# Nanobody mutations against a DUF4375 domain-containing protein

The target was a DUF4375 domain-containing protein from Flavobacteriaceae.

Target sequence: MENLISKALKKEQNAIIEITKFPDGGAAGYYDLGYILTQIIYRIGENDFYKILKEIPKSERNGFEELIAVGLEYGDNDYNGEMDNKRIETEFPKLFEILNK

Starting nanobody, numbered sequentially like the target: QVQLVESGGGLVQAGGSLRLSCAASGFISSNNVRWWYRQAPGKEREWVAAISPGGSFTWYADSVKGRFTISRDNAKNTVYLQMNSLKPEDTAVYYCNVLRVTSGREKYDYWGQGTQVTVSA

All structures and outcomes below are computed predictions, and none has been checked by experiment.

## S103G and K107N

With S103G and K107N in CDR3, predicted affinity fell below that of the starting design, which remained the current lead. Binder S103 had only grazed target D78 and K86, while K107 had hydrogen-bonded to the backbone of target Y42. The mutant could not be placed reliably, and neither mutation could be blamed individually.

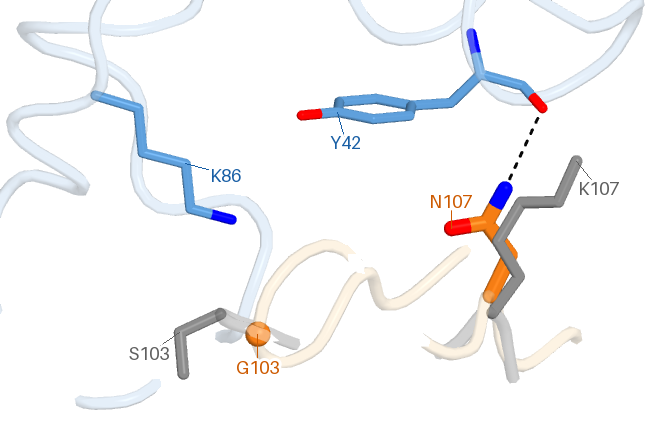
S103G and K107N with target Y42 and K86; in close-ups, old side chains are gray, new ones orange and target residues blue. Throughout, dashed lines are the polar contacts of just the one model drawn; the text goes by what most predictions agree on, which may be fewer bonds.

## N97Y

Of the two, the current lead and the N97Y mutant, the better predicted binder was the lead. In CDR3, N97 had formed a hydrogen bond with target R43. The mutant had no dependable binding geometry, perhaps because a large ring could not fit where the small amide had.

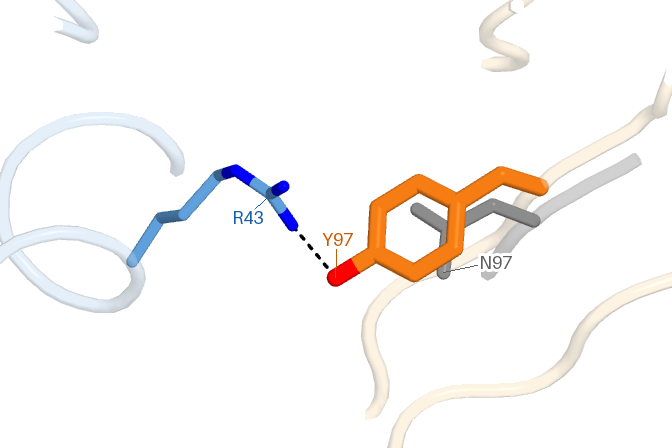
N97Y with target R43.

## F57L and N97H

By the model's reckoning, the F57L/N97H mutant was a weaker binder than the current lead. It removed the CDR2 phenyl ring that lay against target G29 and D32, and again replaced the amide bonded to target R43. No clear pose emerged. The result was consistent with a preference for asparagine at 97, although F57L could also have contributed.

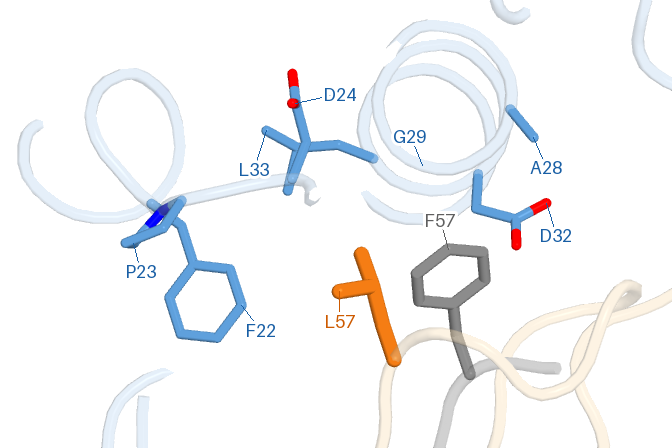
F57L with nearby target residues, including G29, D32 and L33.

## S52P

S52P in CDR2 was predicted to leave the binder about as potent as the current lead, and was not kept. Proline still touched target D32 but lacked serine's hydrogen bond to it, and binder F57 lost contact with that residue. The backbone of binder G54, G55 and S56 gained hydrogen bonds to D32, which probably compensated.

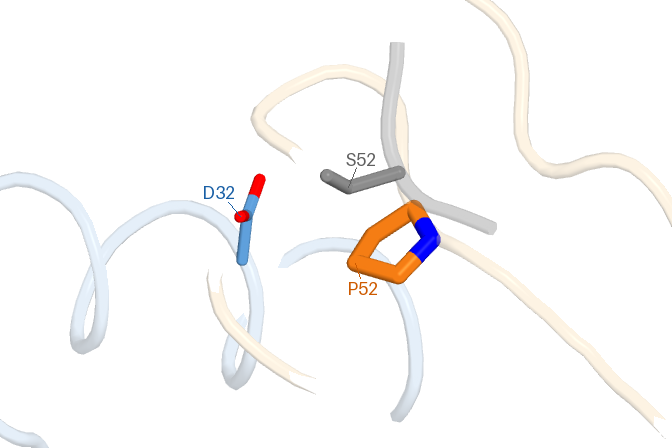
S52P with target D32.

## R105S

R105S in CDR3 moved predicted binding upward, and the mutant became the current lead. Arginine had rested against target E91, making a salt bridge and bonding to its backbone. Serine instead hydrogen-bonded to target K86 and E91, while binder V101 gained contact with target N77, and binder K107 with target Y42. A short polar side chain may have let the loop settle closer, outweighing the lost charge pair.

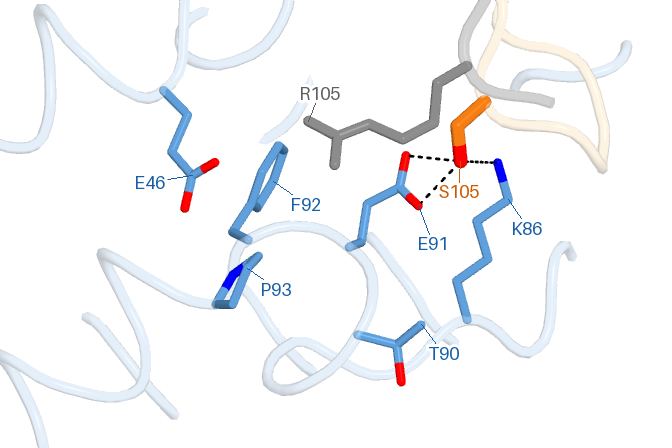
R105S with nearby target residues, including K86 and E91.

## V33W and W35K

V33W and W35K, placed together in CDR1 of the current lead, shifted predicted binding sharply for the worse. Binder V33 had lightly brushed target I36 and Q39, and W35 had lain across target I36, Q39 and R43. The mutant found no reliable pose. Crowding at 33 and a positive charge near target R43 were both plausible causes.

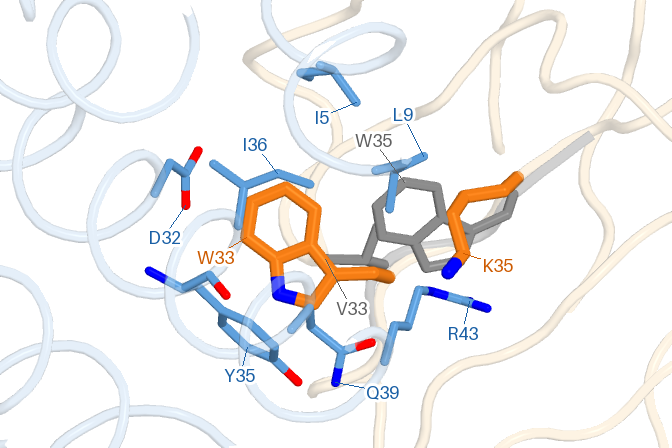
V33W and W35K laid onto the earlier design's pose, with target residues including I36, Q39 and R43.

## W35G and S103Y

With W35G in CDR1 and S103Y in CDR3, predicted affinity dropped relative to the current lead. The binder adopted a different pose, in which G35 made no lasting contact and Y103 met target Y35 and D76, away from serine's former neighbors D78 and K86. Losing the tryptophan may have unseated the binder, but the tyrosine could also have drawn it elsewhere.

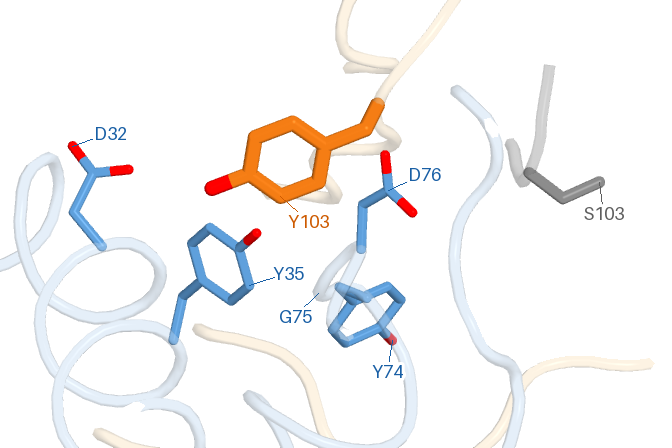
S103Y, with the old binder laid onto the new pose, and target residues including Y35 and D76.

## K107Q

Between the current lead and the K107Q mutant, neither was the better predicted binder, so the lead stood. Like lysine, this CDR3 glutamine lay against target Y42 and hydrogen-bonded to its backbone. The positive charge therefore appeared dispensable.

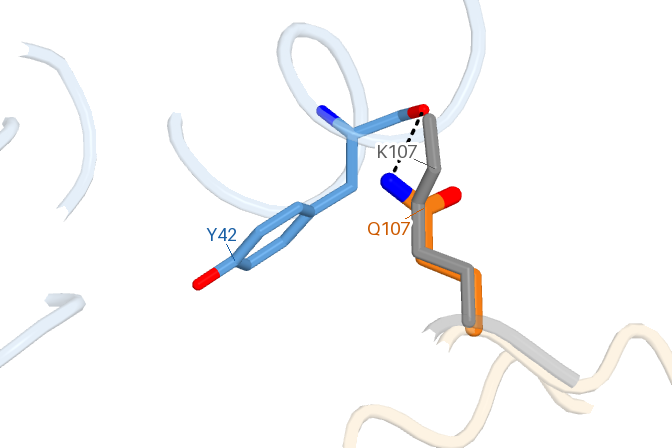
K107Q with target Y42.

## W35D

The model rated the W35D mutant a far weaker binder than the current lead. Without the CDR1 indole covering target I36, Q39 and R43, it had no trustworthy pose. Aspartate might have been expected to pair with R43, but this single mutation suggested that the site needed a broad, largely nonpolar surface, which lysine and glycine had also lacked.

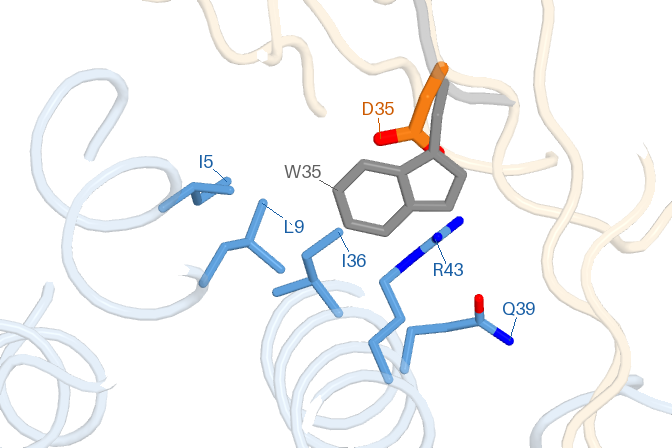
W35D laid onto the earlier design's pose, with target residues including I36, Q39 and R43.

## I28K

I28K in CDR1 was predicted to make the binder more potent, and it joined R105S in the current lead. Isoleucine had scarcely reached target Y79. The lysine residue formed a main-chain hydrogen bond with Y79 and leaned against target N80, while binder W35 gained contact with target I5. No salt bridge appeared, so the benefit may have come from better seating of the loop.

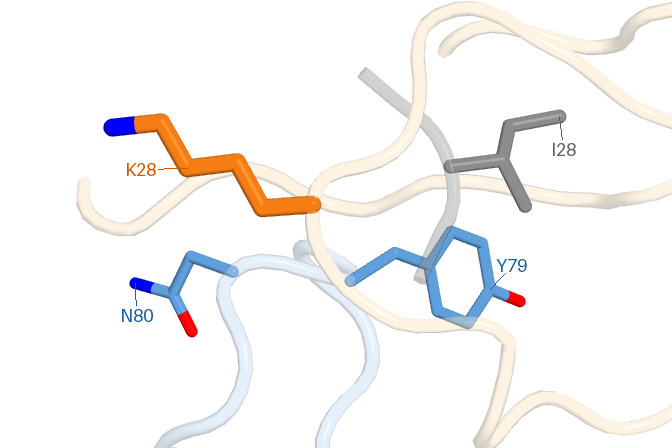
I28K, with the old binder laid onto the new pose, and target Y79 and N80.

## F27E and S29D

For F27E with S29D in CDR1, the direction of predicted binding was downward, and the current lead was retained. Binder F27 and S29 had both touched target Y79, with S29 bonding backbone to backbone. E27 only skimmed target D78, D29 had no stable partner, and binder K28 lost its bond to Y79. The new carboxylates probably suited this aspartate-rich target loop poorly, though their effects were not separated.

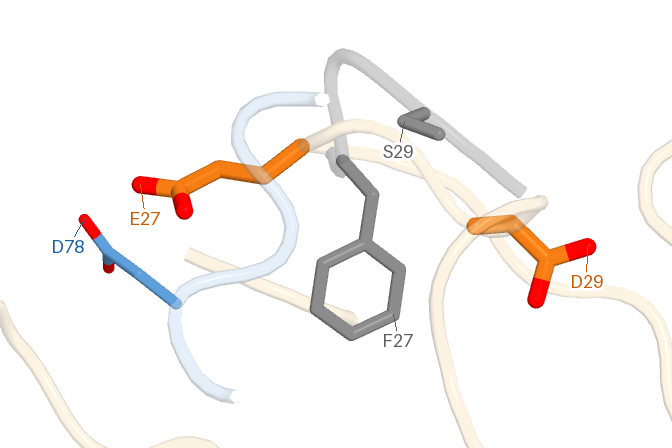
F27E and S29D, with the old binder laid onto the new pose, and target D78.

## V101I

Introduced into CDR3 of the current lead, V101I left predicted binding about where it was and was not adopted. Isoleucine preserved valine's contacts with target Y42 and N77 and its main-chain bonds to N77 and D78. Elsewhere, gains such as a backbone bond from binder Y60 to target N3 accompanied losses such as the salt bridge between binder K65 and target E2.

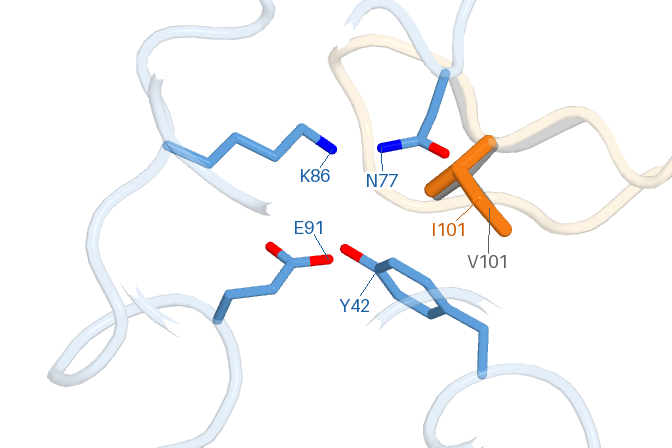
V101I with target Y42, N77, K86 and E91.

## R100K and S105G

With R100K and S105G in CDR3, predicted affinity declined, leaving the current lead in place. Lysine still touched target D78 and Y79 but lost arginine's salt bridge and hydrogen bond to D78. Glycine gave up serine's bonds to target K86 and E91, and binder S29 lost its hold on target Y79. Either mutation could have accounted for the decline.

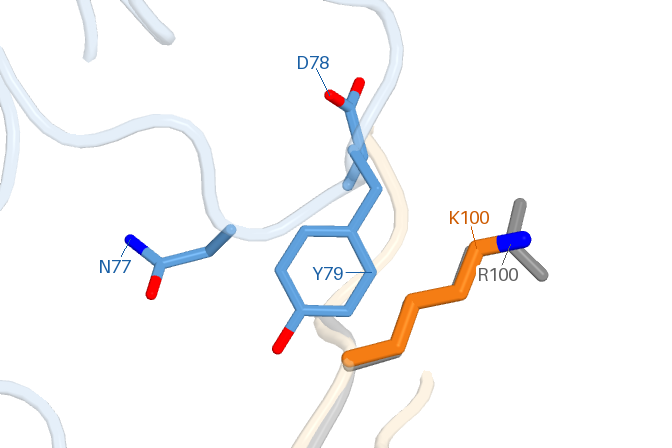
R100K with target N77, D78 and Y79.

## K107Q and D109Y

Of the current lead and the mutant carrying K107Q and D109Y in CDR3, the mutant was the better predicted binder and took over the lead. Q107 stayed against target Y42 without lysine's hydrogen bond. Y109 lay against target R43, replacing aspartate's salt bridge; aromatic rings often associate favorably with arginine.

New hydrogen bonds joined binder Y37, S29 and S56 to target R43, D76 and D32, respectively, while some framework contacts with target E2 and N3 were lost. The earlier neutrality of K107Q pointed toward D109Y as the cause, but D109Y was never tried alone.

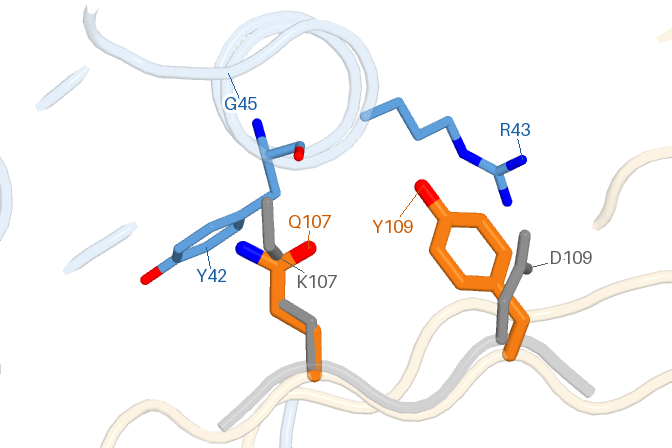
K107Q and D109Y with target Y42, R43 and G45.

## S52K

In the model's estimate, the S52K mutant bound far more weakly than the current lead. The CDR2 lysine replaced serine's hydrogen bond to target D32 with a salt bridge and reached target Y35. However, binder P53 lost contact with Y35, V33 with target Q39, and S56 lost a hydrogen bond to D32. Since compact proline had been tolerated, lysine's length probably disturbed the surrounding fit.

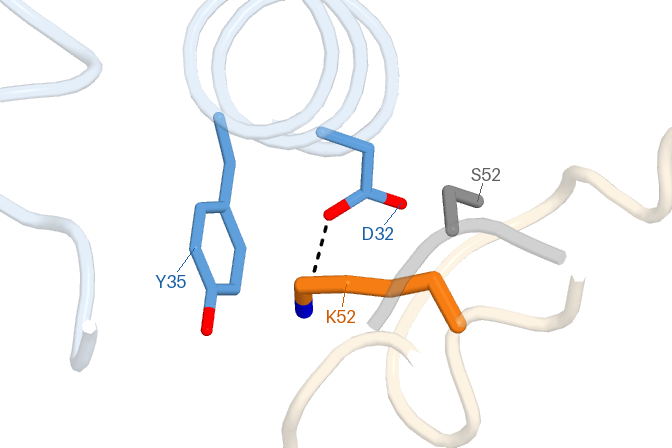
S52K with target D32 and Y35.

## G54D

G54D in CDR2 was predicted to render the binder less potent than the current lead, and was discarded. Glycine had offered a backbone hydrogen bond to target D32, whereas aspartate brought a like charge close to it. Binder S56 lost its bonds to D32, and V33 its contact with target Q39, consistent with repulsion displacing the loop.

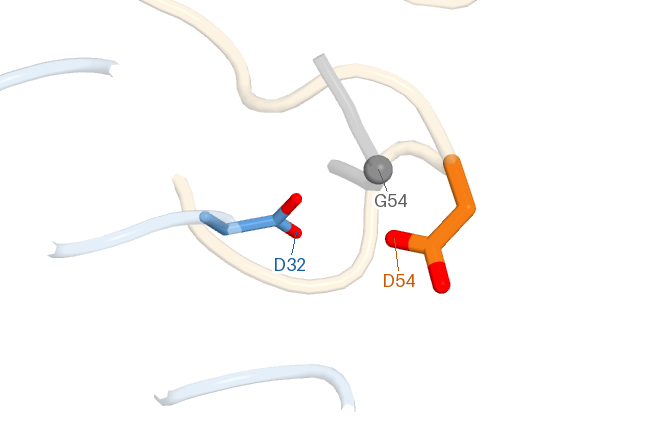
G54D with target D32.

## What the target wants from a binder

The best design carried I28K, R105S, K107Q and D109Y. It was predicted to bind far better than the starting nanobody, with moderate confidence in the modelled interface.

Final sequence: QVQLVESGGGLVQAGGSLRLSCAASGFKSSNNVRWWYRQAPGKEREWVAAISPGGSFTWYADSVKGRFTISRDNAKNTVYLQMNSLKPEDTAVYYCNVLRVTSGSEQYYYWGQGTQVTVSA

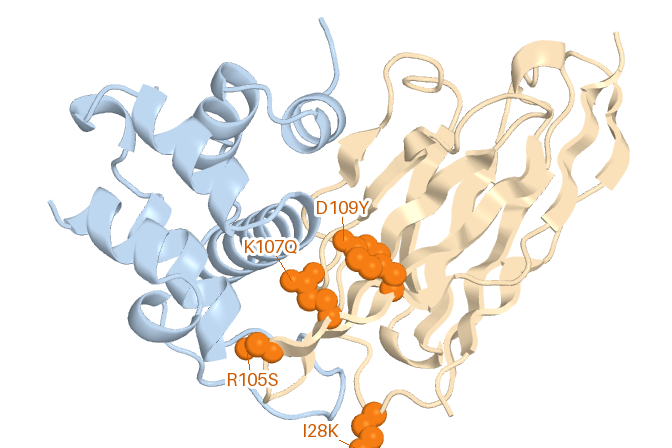
The final complex, with the target pale blue, the binder pale orange and side chains that differ from the start as orange spheres.

The predictions favored tryptophan at binder position 35, covering the helical surface at target I36, Q39 and R43. Around R43 they favored the small amide of binder N97 and, alongside Q107, the ring of Y109. Binder W47 and W59 extended the nonpolar contact to target I5, although neither was varied.

At target D32, they favored a compact residue at binder position 52 and glycine at 54, with the CDR2 backbone supplying hydrogen bonds. The target loop from D76 to N80 was held by binder F27, K28, S29, R100 and either valine or isoleucine at 101, with main-chain bonds prominent. Near target E91, serine at binder position 105 was preferred to arginine.

The predictions argued against removing binder W35, placing rings at 97, lengthening residue 52, or adding acidic side chains beside target D32 or D78. Salt bridges were a poor guide: R105S gave one up and improved predicted binding, whereas S52K gained one and greatly weakened it.